A minibinder against the DUF4351 domain-containing protein from Nocardia

The surface that the binder covers on the Nocardia DUF4351 domain-containing protein is almost entirely helical. Acidic and basic side chains are interspersed along it with glycines, alanines and larger hydrophobic residues.

Target sequence, possibly one domain of the protein: MASPTYRDDWVDGLLDQGRAEGEARGEAKMLLRALVARGFVVSDDLRTRILSTSDTEQLEAWMDKAAVADSLDVVFGD

The binder has 78 residues, arranged as two helices joined by a loop.

Starting sequence: MSEEEELEELKEKVAEKIVEYIQEETNKMARFAYRLASSRKGRGLRVEKLEDLFEDSFEDYVESVREAIKKIFEELED

The predicted pose of the binder on its target:
């Protein structure tokens, strides 16, 4: 494109993408650290699942459960 | 007045929105840490341990967001 347009919609899209990626990475790391700090043993498979999750709604749902859960099955199971 | 000035104003507006996004995410993480400290299940997560965990996770989060934003600006400039 010879003259890119800095339109609000296009910029908002780029910002939203960057925000979502950053939020997902930060929330995944915080969740993982919290689980370890609570004394859970986090398998390599679960660690990979958490760190590769990009859906922040899913991550935040897991975080809500992780704050009070007695087991990993309660957080990541059914 | 100039195209350079318009681009700089756009960059500053984008930076301000990114700071707002970081602040919102920091508040989410702080609420999560508070829930961990408040639940009886978080006995091994004393306030001072949670502060250390939060600070480490926050630094990682900010760097992740900054790198994602940096990639977006690099794509704008080619």
């Amino acid at each position: 494109m010879a003259s890119p347009t800095y339109r609000d919609d296009w910029v908002d899209g780029l910002l939203d993408q960057g925000r979502a990626e950053g939020e997902a990475r930060g929330e995944a790391k915080m969740l993982l650290r919290a689980l370890v700090a609570r004394g859970f043993v986090v398998s390599d498979d679960l660690r990979t699942r958490i760190l590769s999750t990009s859906d922040t709604e899913q991550l935040e749902a897991w975080m809500d459960k992780a704050a009070v859960a007695d087991s990993l099955d309660v957080v990541f199971g059914d | 007045m100039s195209e350079e000035e318009e681009l700089e104003e756009l960059k500053e507006k984008v930076a301000e929105k990114i700071v707002e996004y970081i602040q919102e995410e920091t508040n989410k993480m702080a609420r999560f840490a508070y829930r961990l400290a408040s639940s009886r299940k978080g006995r091994g997560l004393r306030v001072e341990k949670l502060e250390d965990l939060f600070e480490d996770s926050f630094e990682d989060y900010v760097e992740s967001v900054r790198e994602a934003i940096k990639k977006i600006f690099e794509e704008l400039e080619d």

Every structure and outcome here is computed, and none rests on a binding measurement. Each mutant is made from the working design, the best so far, and is compared with it. Mutations always refer to the binder.

1. Leu7Lys and Phe32Leu alter the first helix, and Ser39Phe alters the loop. The starting design has no reliable placement on the target, so the old residues have no assignable partners. Predicted affinity for this mutant goes down, and it is set aside. Its placement is also uncertain, leaving no contacts to explain the decline.

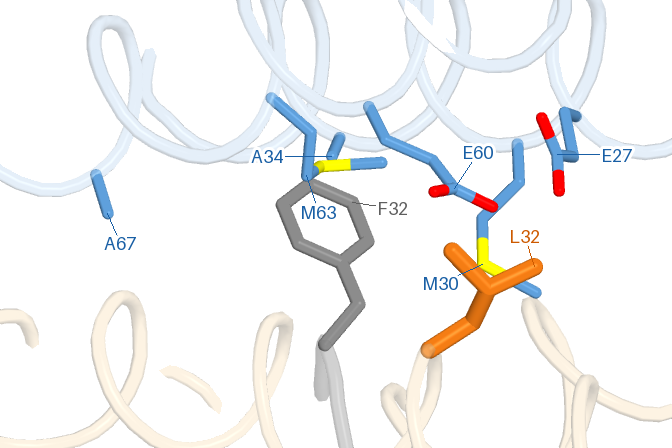
Phe32Leu is shown near target Met30, Ala34 and Met63, with the old side chain gray, the new one orange and target residues blue. Only one of the repeated predictions is pictured each time, with dashes for its possible hydrogen bonds; some don't hold up in repeat predictions, and the text doesn't count them.

2. Lys28Ser and Met29Ala shorten two side chains in the first helix, while Tyr61Trp enlarges a ring in the second. Their original partners are likewise unknown. Against the working design, the computed outcome is negative for binding. The mutant still has no dependable position, so the cause remains open and the starting sequence stays.

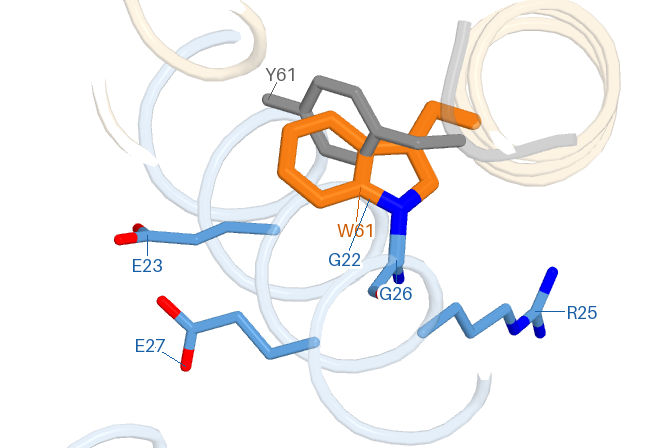
Tyr61Trp is shown with target Gly22, Glu23 and Gly26.

3. Consider Leu10Asp and Ile18Leu in the first helix with Ala68Glu in the second, again at sites without established contacts. Together they tend to worsen predicted binding and are dropped. Two nonpolar side chains become acidic, but without a trustworthy model of the complex the loss cannot be traced to either.

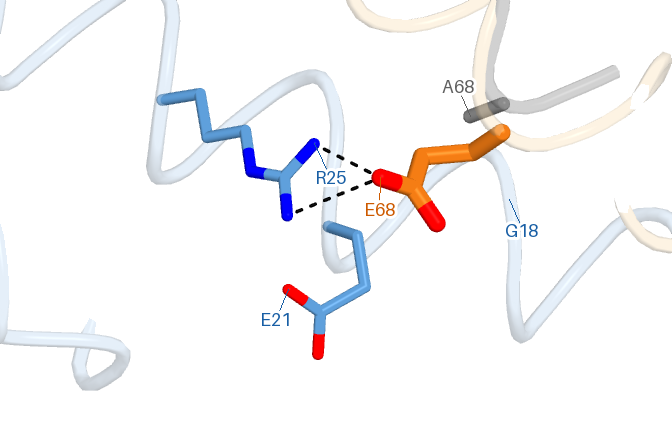
Ala68Glu is shown with target Gly18, Glu21 and Arg25.

4. Tyr21Asp in the first helix accompanies Lys41Gln and Leu45Ile in the loop, all replacing residues with undefined partners. Predicted affinity goes up, and this mutant becomes the working design. The binder now takes a definite position: Asp21 forms a salt bridge with target Arg19, and Ile45 rests against target Ala37 and Arg38. Gln41 lies against target Arg38 and Val68, hydrogen bonding to the Val68 backbone and to Asp70. Placing an acid by one arginine and removing a positive charge near another plausibly helps, although no mutation can be credited alone.

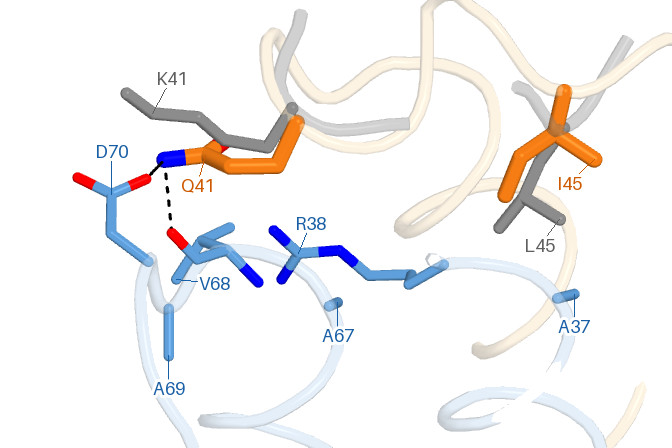
Lys41Gln and Leu45Ile are shown with target Ala37, Arg38, Val68 and Asp70.

5. Asp56Glu, Asp60Ala and Glu75Gly change the second helix. Asp56 contacts target Arg33, Asp60 touches target Lys29 and pairs with Arg33, and Glu75 has no lasting partner. The computed effect on binding is negative, so the working design stands. Glu56 now forms a salt bridge with target Arg33, Ala60 meets target Arg25, and Gly75 grazes target Trp10. Losing an acid beside this basic patch may be costly, as may introducing glycine into a helix.

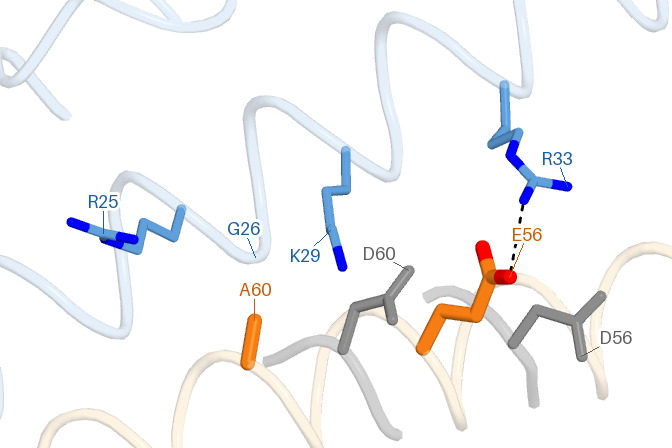
Asp60Ala and Asp56Glu are shown with target Arg25, Lys29 and Arg33.

6. Consider Lys17Arg in the first helix with Ser64Val and Ala68Thr in the second. Lys17 touches target Leu15 and pairs with Asp16, close to the like charge of Arg19; Ser64 and Ala68 face target Gly22 and Gly18, respectively. The combination greatly improves predicted binding and is carried forward. Arg17 and Thr68 keep the same partners, while Val64 spans target Glu21, Gly22 and Arg25. Elsewhere, binder Glu24 and Lys28 gain salt bridges to target Arg19 and Glu27. Glycines leave shallow hollows on a helix, and compact branched side chains may fill these better, though the three contributions are not separated.

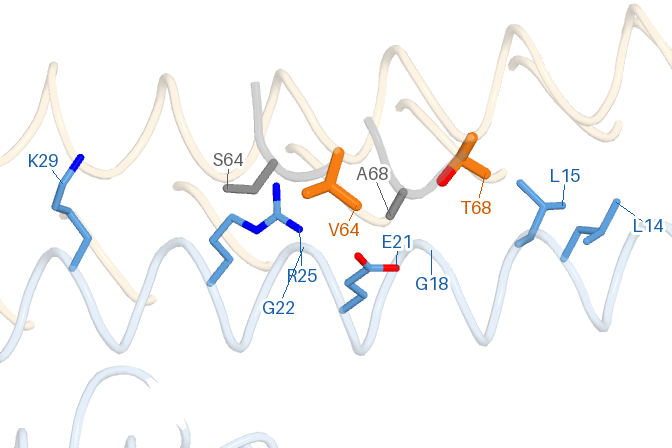
Ser64Val and Ala68Thr are shown with target Gly18, Glu21, Gly22 and Arg25.

7. Glu6Gln and Ile18Phe replace first-helix residues touching target Pro4 and Leu15, respectively. Ser57Asp replaces a second-helix serine hydrogen bonded to the backbone of target Met30. Predicted affinity falls sharply, and the mutant is discarded. Gln6 keeps its contact and Asp57 gains a salt bridge with target Arg33, but Phe18 finds no stable partner, and binder Lys28 loses its pairing with target Glu27. The larger side chains at 18 and 57 may fit poorly enough to outweigh the new charge pair.

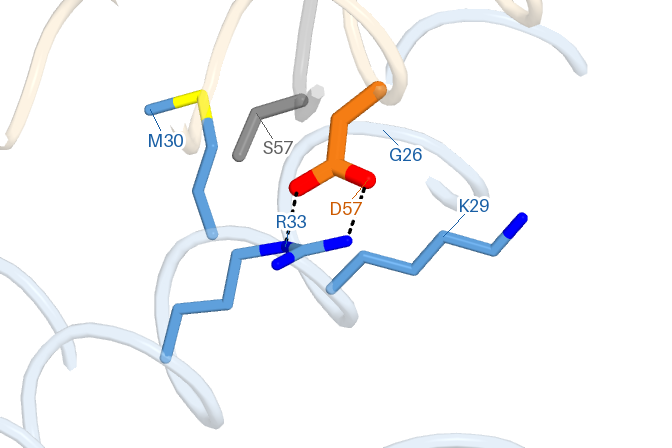
Ser57Asp is shown with target Lys29, Met30 and Arg33.

8. Lys28Ala in the first helix joins Asp60Glu and Ile72Asp in the second. Lys28 bridges target Glu23, Glu27 and Glu60, Asp60 pairs with target Lys29, and Ile72 covers target Leu14 and Leu15. The computed outcome is strongly negative for binding, and the working design is retained. Binder Glu60 preserves its salt bridge, but Ala28 loses contact and Asp72 keeps only target Leu14. The likely costs are an acidic cluster deprived of its countercharge and a carboxylate pressed against a hydrophobic patch.

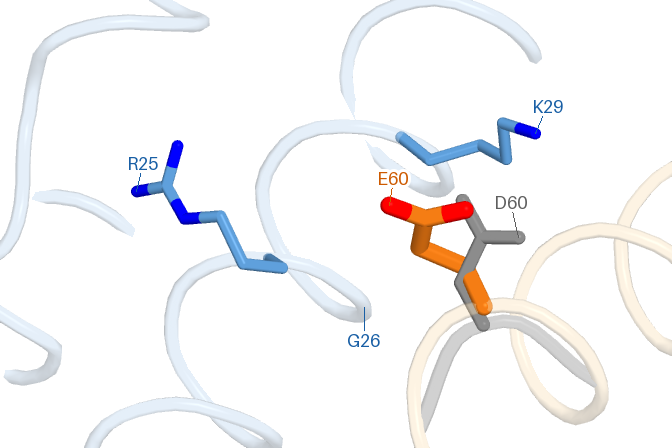
Asp60Glu is shown with target Arg25, Gly26 and Lys29.

9. Consider Ala33Val and Arg35Gln in the first helix, Ile45Thr in the loop and Leu53Asn in the second helix. Ala33 skims target Met30, Arg35 pairs with target Asp64, Ile45 meets target Ala37 and Arg38, and Leu53 covers target Met30, Arg33 and Ala34. The set tends to weaken modelled binding and is not kept. Val33, Gln35 and Thr45 make only glancing contacts, while Asn53 hydrogen bonds to the backbone of target Met30 but leaves Ala34. That bond probably cannot repay the lost salt bridge and nonpolar packing.

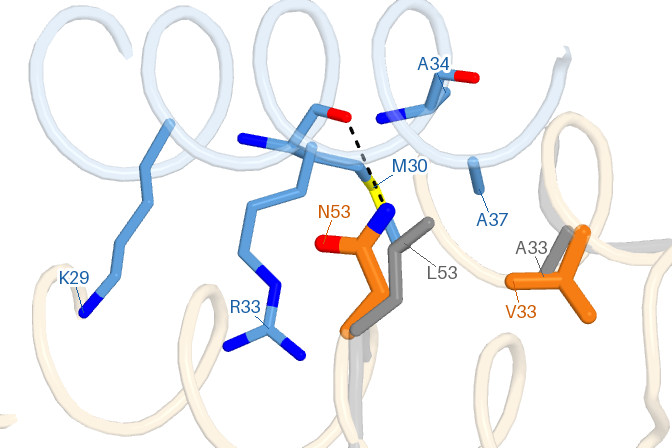
Leu53Asn and Ala33Val are shown with target Met30, Arg33 and Ala34.

10. Lys13Tyr and Ala33Met in the first helix come with Ile45Asp in the loop and Val64Leu in the second helix. Lys13 bridges target Asp8 and Asp12, Ala33 skims target Met30, Ile45 meets target Ala37 and Arg38, and Val64 sits over target Gly22. Predicted affinity drops steeply, and none of the mutations is kept. Met33 makes fuller contact, but Tyr13 trades its salt bridges for a hydrogen bond and packing with target Asp12. Asp45 disengages, binder Gln41 loses target Val68, and Leu64 loses target Glu21. Weaker charge pairing and a loosened loop are plausible causes.

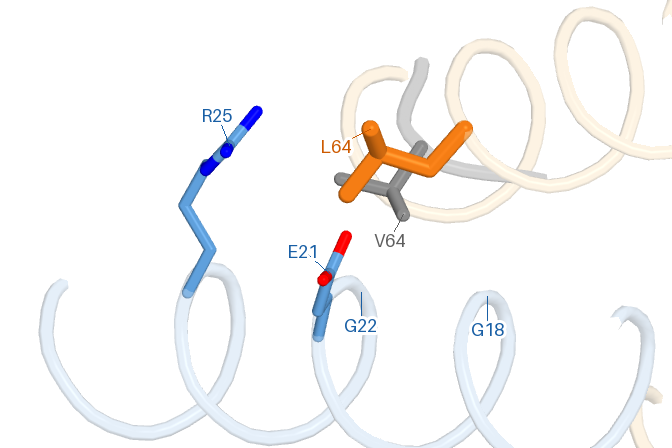
Val64Leu is shown with target Glu21, Gly22 and Arg25.

11. Glu24Asp and Arg35Asn shorten first-helix residues that form salt bridges with target Arg19 and Asp64, respectively. Ile72Met changes the second-helix contact with target Leu14 and Leu15. Computed against the working design, the result is heavily unfavorable for binding, and the mutant is dropped. Met72 additionally reaches target Trp10 and Val11, but both salt bridges disappear. Asp24 retains its charge yet loses its partner, suggesting that reach matters as well as charge.

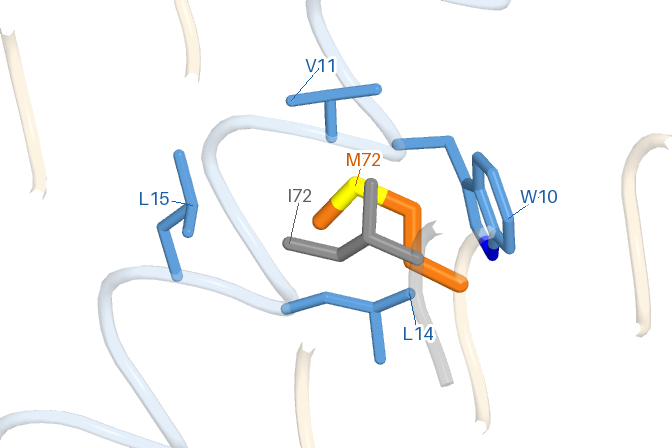
Ile72Met is shown with target Trp10, Val11, Leu14 and Leu15.

12. Consider Glu25Gln in the first helix with Asp52Glu, Leu53Val and Ser57Gly in the second. Glu25 lies among target Glu23, Glu27 and Glu60, Asp52 has no regular partner, and Leu53 and Ser57 both contact target Met30. These mutations tend to improve predicted binding and enter the working design. Gln25 hydrogen bonds to target Glu27, Glu52 remains free, and Val53 keeps the leucine's partners. Gly57 only brushes the surface, while binder Phe54 now reaches target Met30. Relief of repulsion at the acidic cluster is a likely explanation, though the smaller residues may also allow a closer fit.

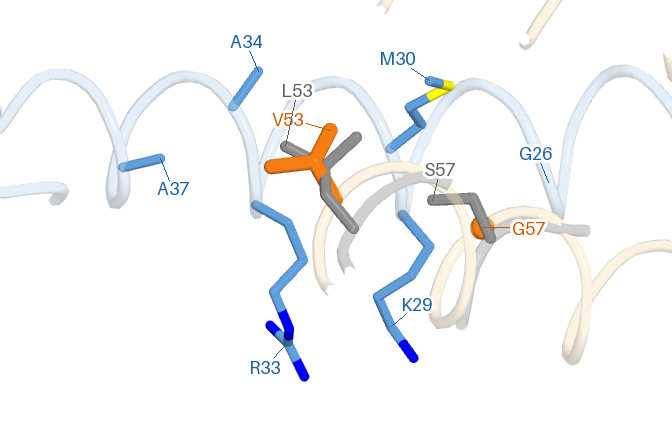
Leu53Val and Ser57Gly are shown with target Gly26, Met30, Arg33 and Ala34.

13. Leu10Ile and Met29Phe in the first helix accompany Tyr61Val in the second. Leu10 touches target Arg7 and Val11, Met29 meets target Met30, and Tyr61 lies over target Gly22. Predicted affinity goes down markedly, and the working design stays. Ile10 and Val61 scarcely reach the target. Phe29 spreads over target Gly26, Glu27 and Met30, while binder Gln25 loses its hydrogen bond. The new ring may disturb its polar neighbours, and valine may be too short to replace tyrosine.

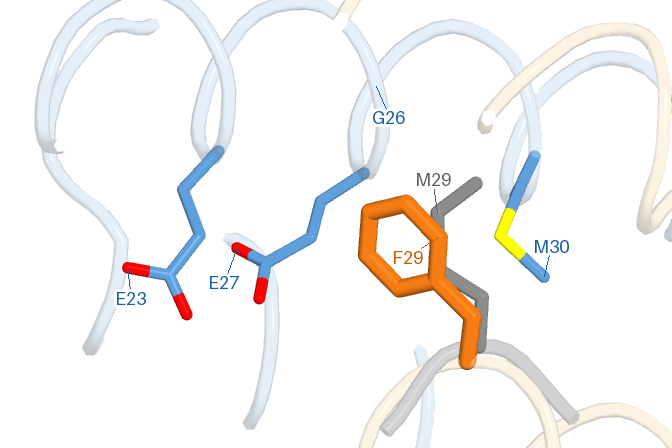
Met29Phe is shown with target Gly26, Glu27 and Met30.

14. Met29Phe and Tyr61Val recur at the contacts with target Met30 and Gly22, now with Glu9Ala at a first-helix position that has no steady partner. The computed outcome is again strongly negative for binding, and the mutant is set aside. Ala9 stays out of contact, Phe29 and Val61 behave as before, and the Gln25 hydrogen bond is again lost. The repetition implicates the shared pair without distinguishing between its members.

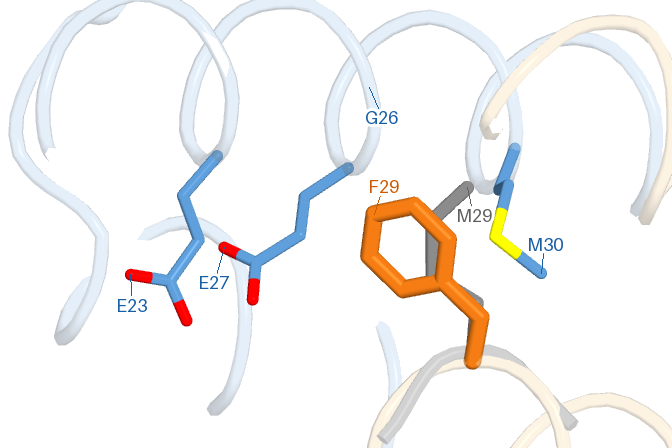
Met29Phe is shown with target Glu23, Gly26, Glu27 and Met30.

15. Consider Leu10Ile in the first helix with Asp56Glu and Glu75Gly in the second. Leu10 touches target Arg7 and Val11, Asp56 pairs with target Arg33, and Glu75 now rests on target Trp10. The combination tends to leave predicted binding alone, so the working design is unchanged. Ile10 retains target Val11, Glu56 preserves the salt bridge, and Gly75 makes only faint contact. This tolerance points toward Asp60Ala as the liability in mutant 5, although the surrounding sequence has since changed.

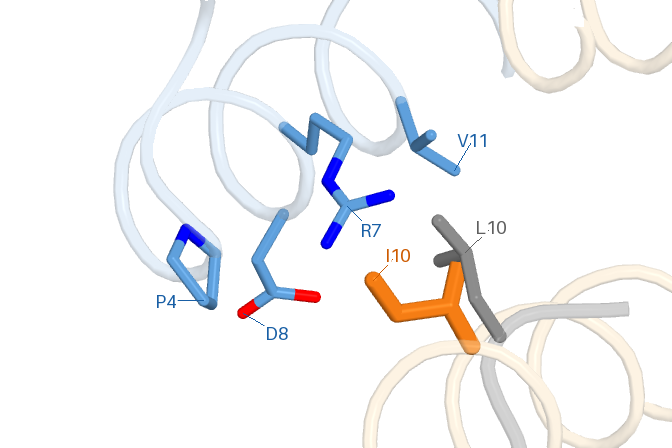
Leu10Ile is shown with target Arg7 and Val11.

16. Lys13Phe, Phe32Ser and Arg35Gln all fall in the first helix. Lys13 pairs with target Asp8 and Asp12, Phe32 nestles among target Met30, Ala34 and Met63, and Arg35 pairs with target Asp64. Predicted affinity falls greatly, and the mutant is not retained. Phe13 lies against target Val11 and Asp12, Ser32 keeps only target Met63, and Gln35 hardly reaches the surface. Lost salt bridges and reduced hydrophobic packing probably both contribute.

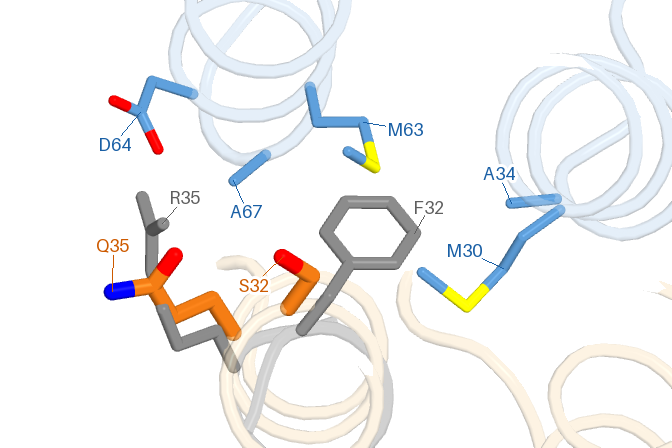
Phe32Ser and Arg35Gln are shown with target Met30, Ala34, Met63 and Asp64.

The best design overall is mutant 12, which carries Lys17Arg, Tyr21Asp, Glu25Gln, Lys41Gln, Leu45Ile, Asp52Glu, Leu53Val, Ser57Gly, Ser64Val and Ala68Thr. It is predicted to bind far better than the start, through a confidently modelled interface.

Final sequence: MSEEEELEELKEKVAERIVEDIQEQTNKMARFAYRLASSRQGRGIRVEKLEEVFEDGFEDYVEVVRETIKKIFEELED

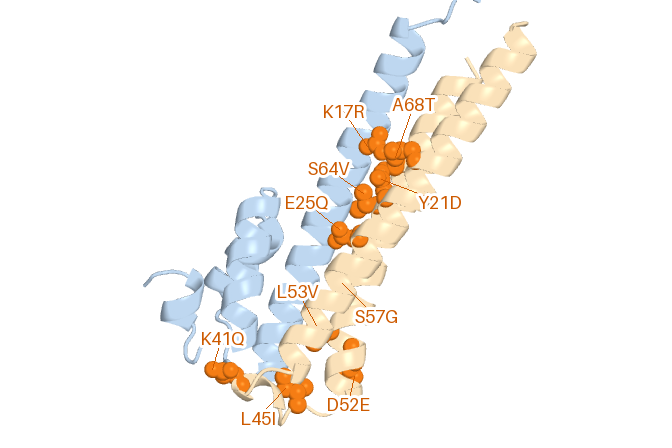
The final complex is shown with the target pale blue, the binder pale orange and side chains that differ from the start as orange spheres.

The predictions favor a binder that matches the target's charges patch by patch, although individual preferences are inferred from grouped mutations. Binder Lys13, Lys28 and Arg35 supply long positive side chains for target Asp8 and Asp12, the cluster around Glu27, and Asp64, respectively. Binder acids at 21 and 24 meet target Arg19, and those at 56 and 60 meet target Arg33 and Lys29. Neutral, hydrogen-bonding glutamines suit binder positions 25 and 41.

For packing, the predictions favor hydrophobic binder residues: Met29, Phe32 and Val53 around target Met30, Ile18 and Ile72 at target Leu15, and Ile45 beside target Ala37. Over the target's glycines they favor Tyr61, compact Val64 and Thr68, and a very small residue at 57. They disfavor shortening or neutralizing the salt-bridging side chains, combining Phe29 with Val61, and placing acids against either the glutamate cluster or the hydrophobic patches.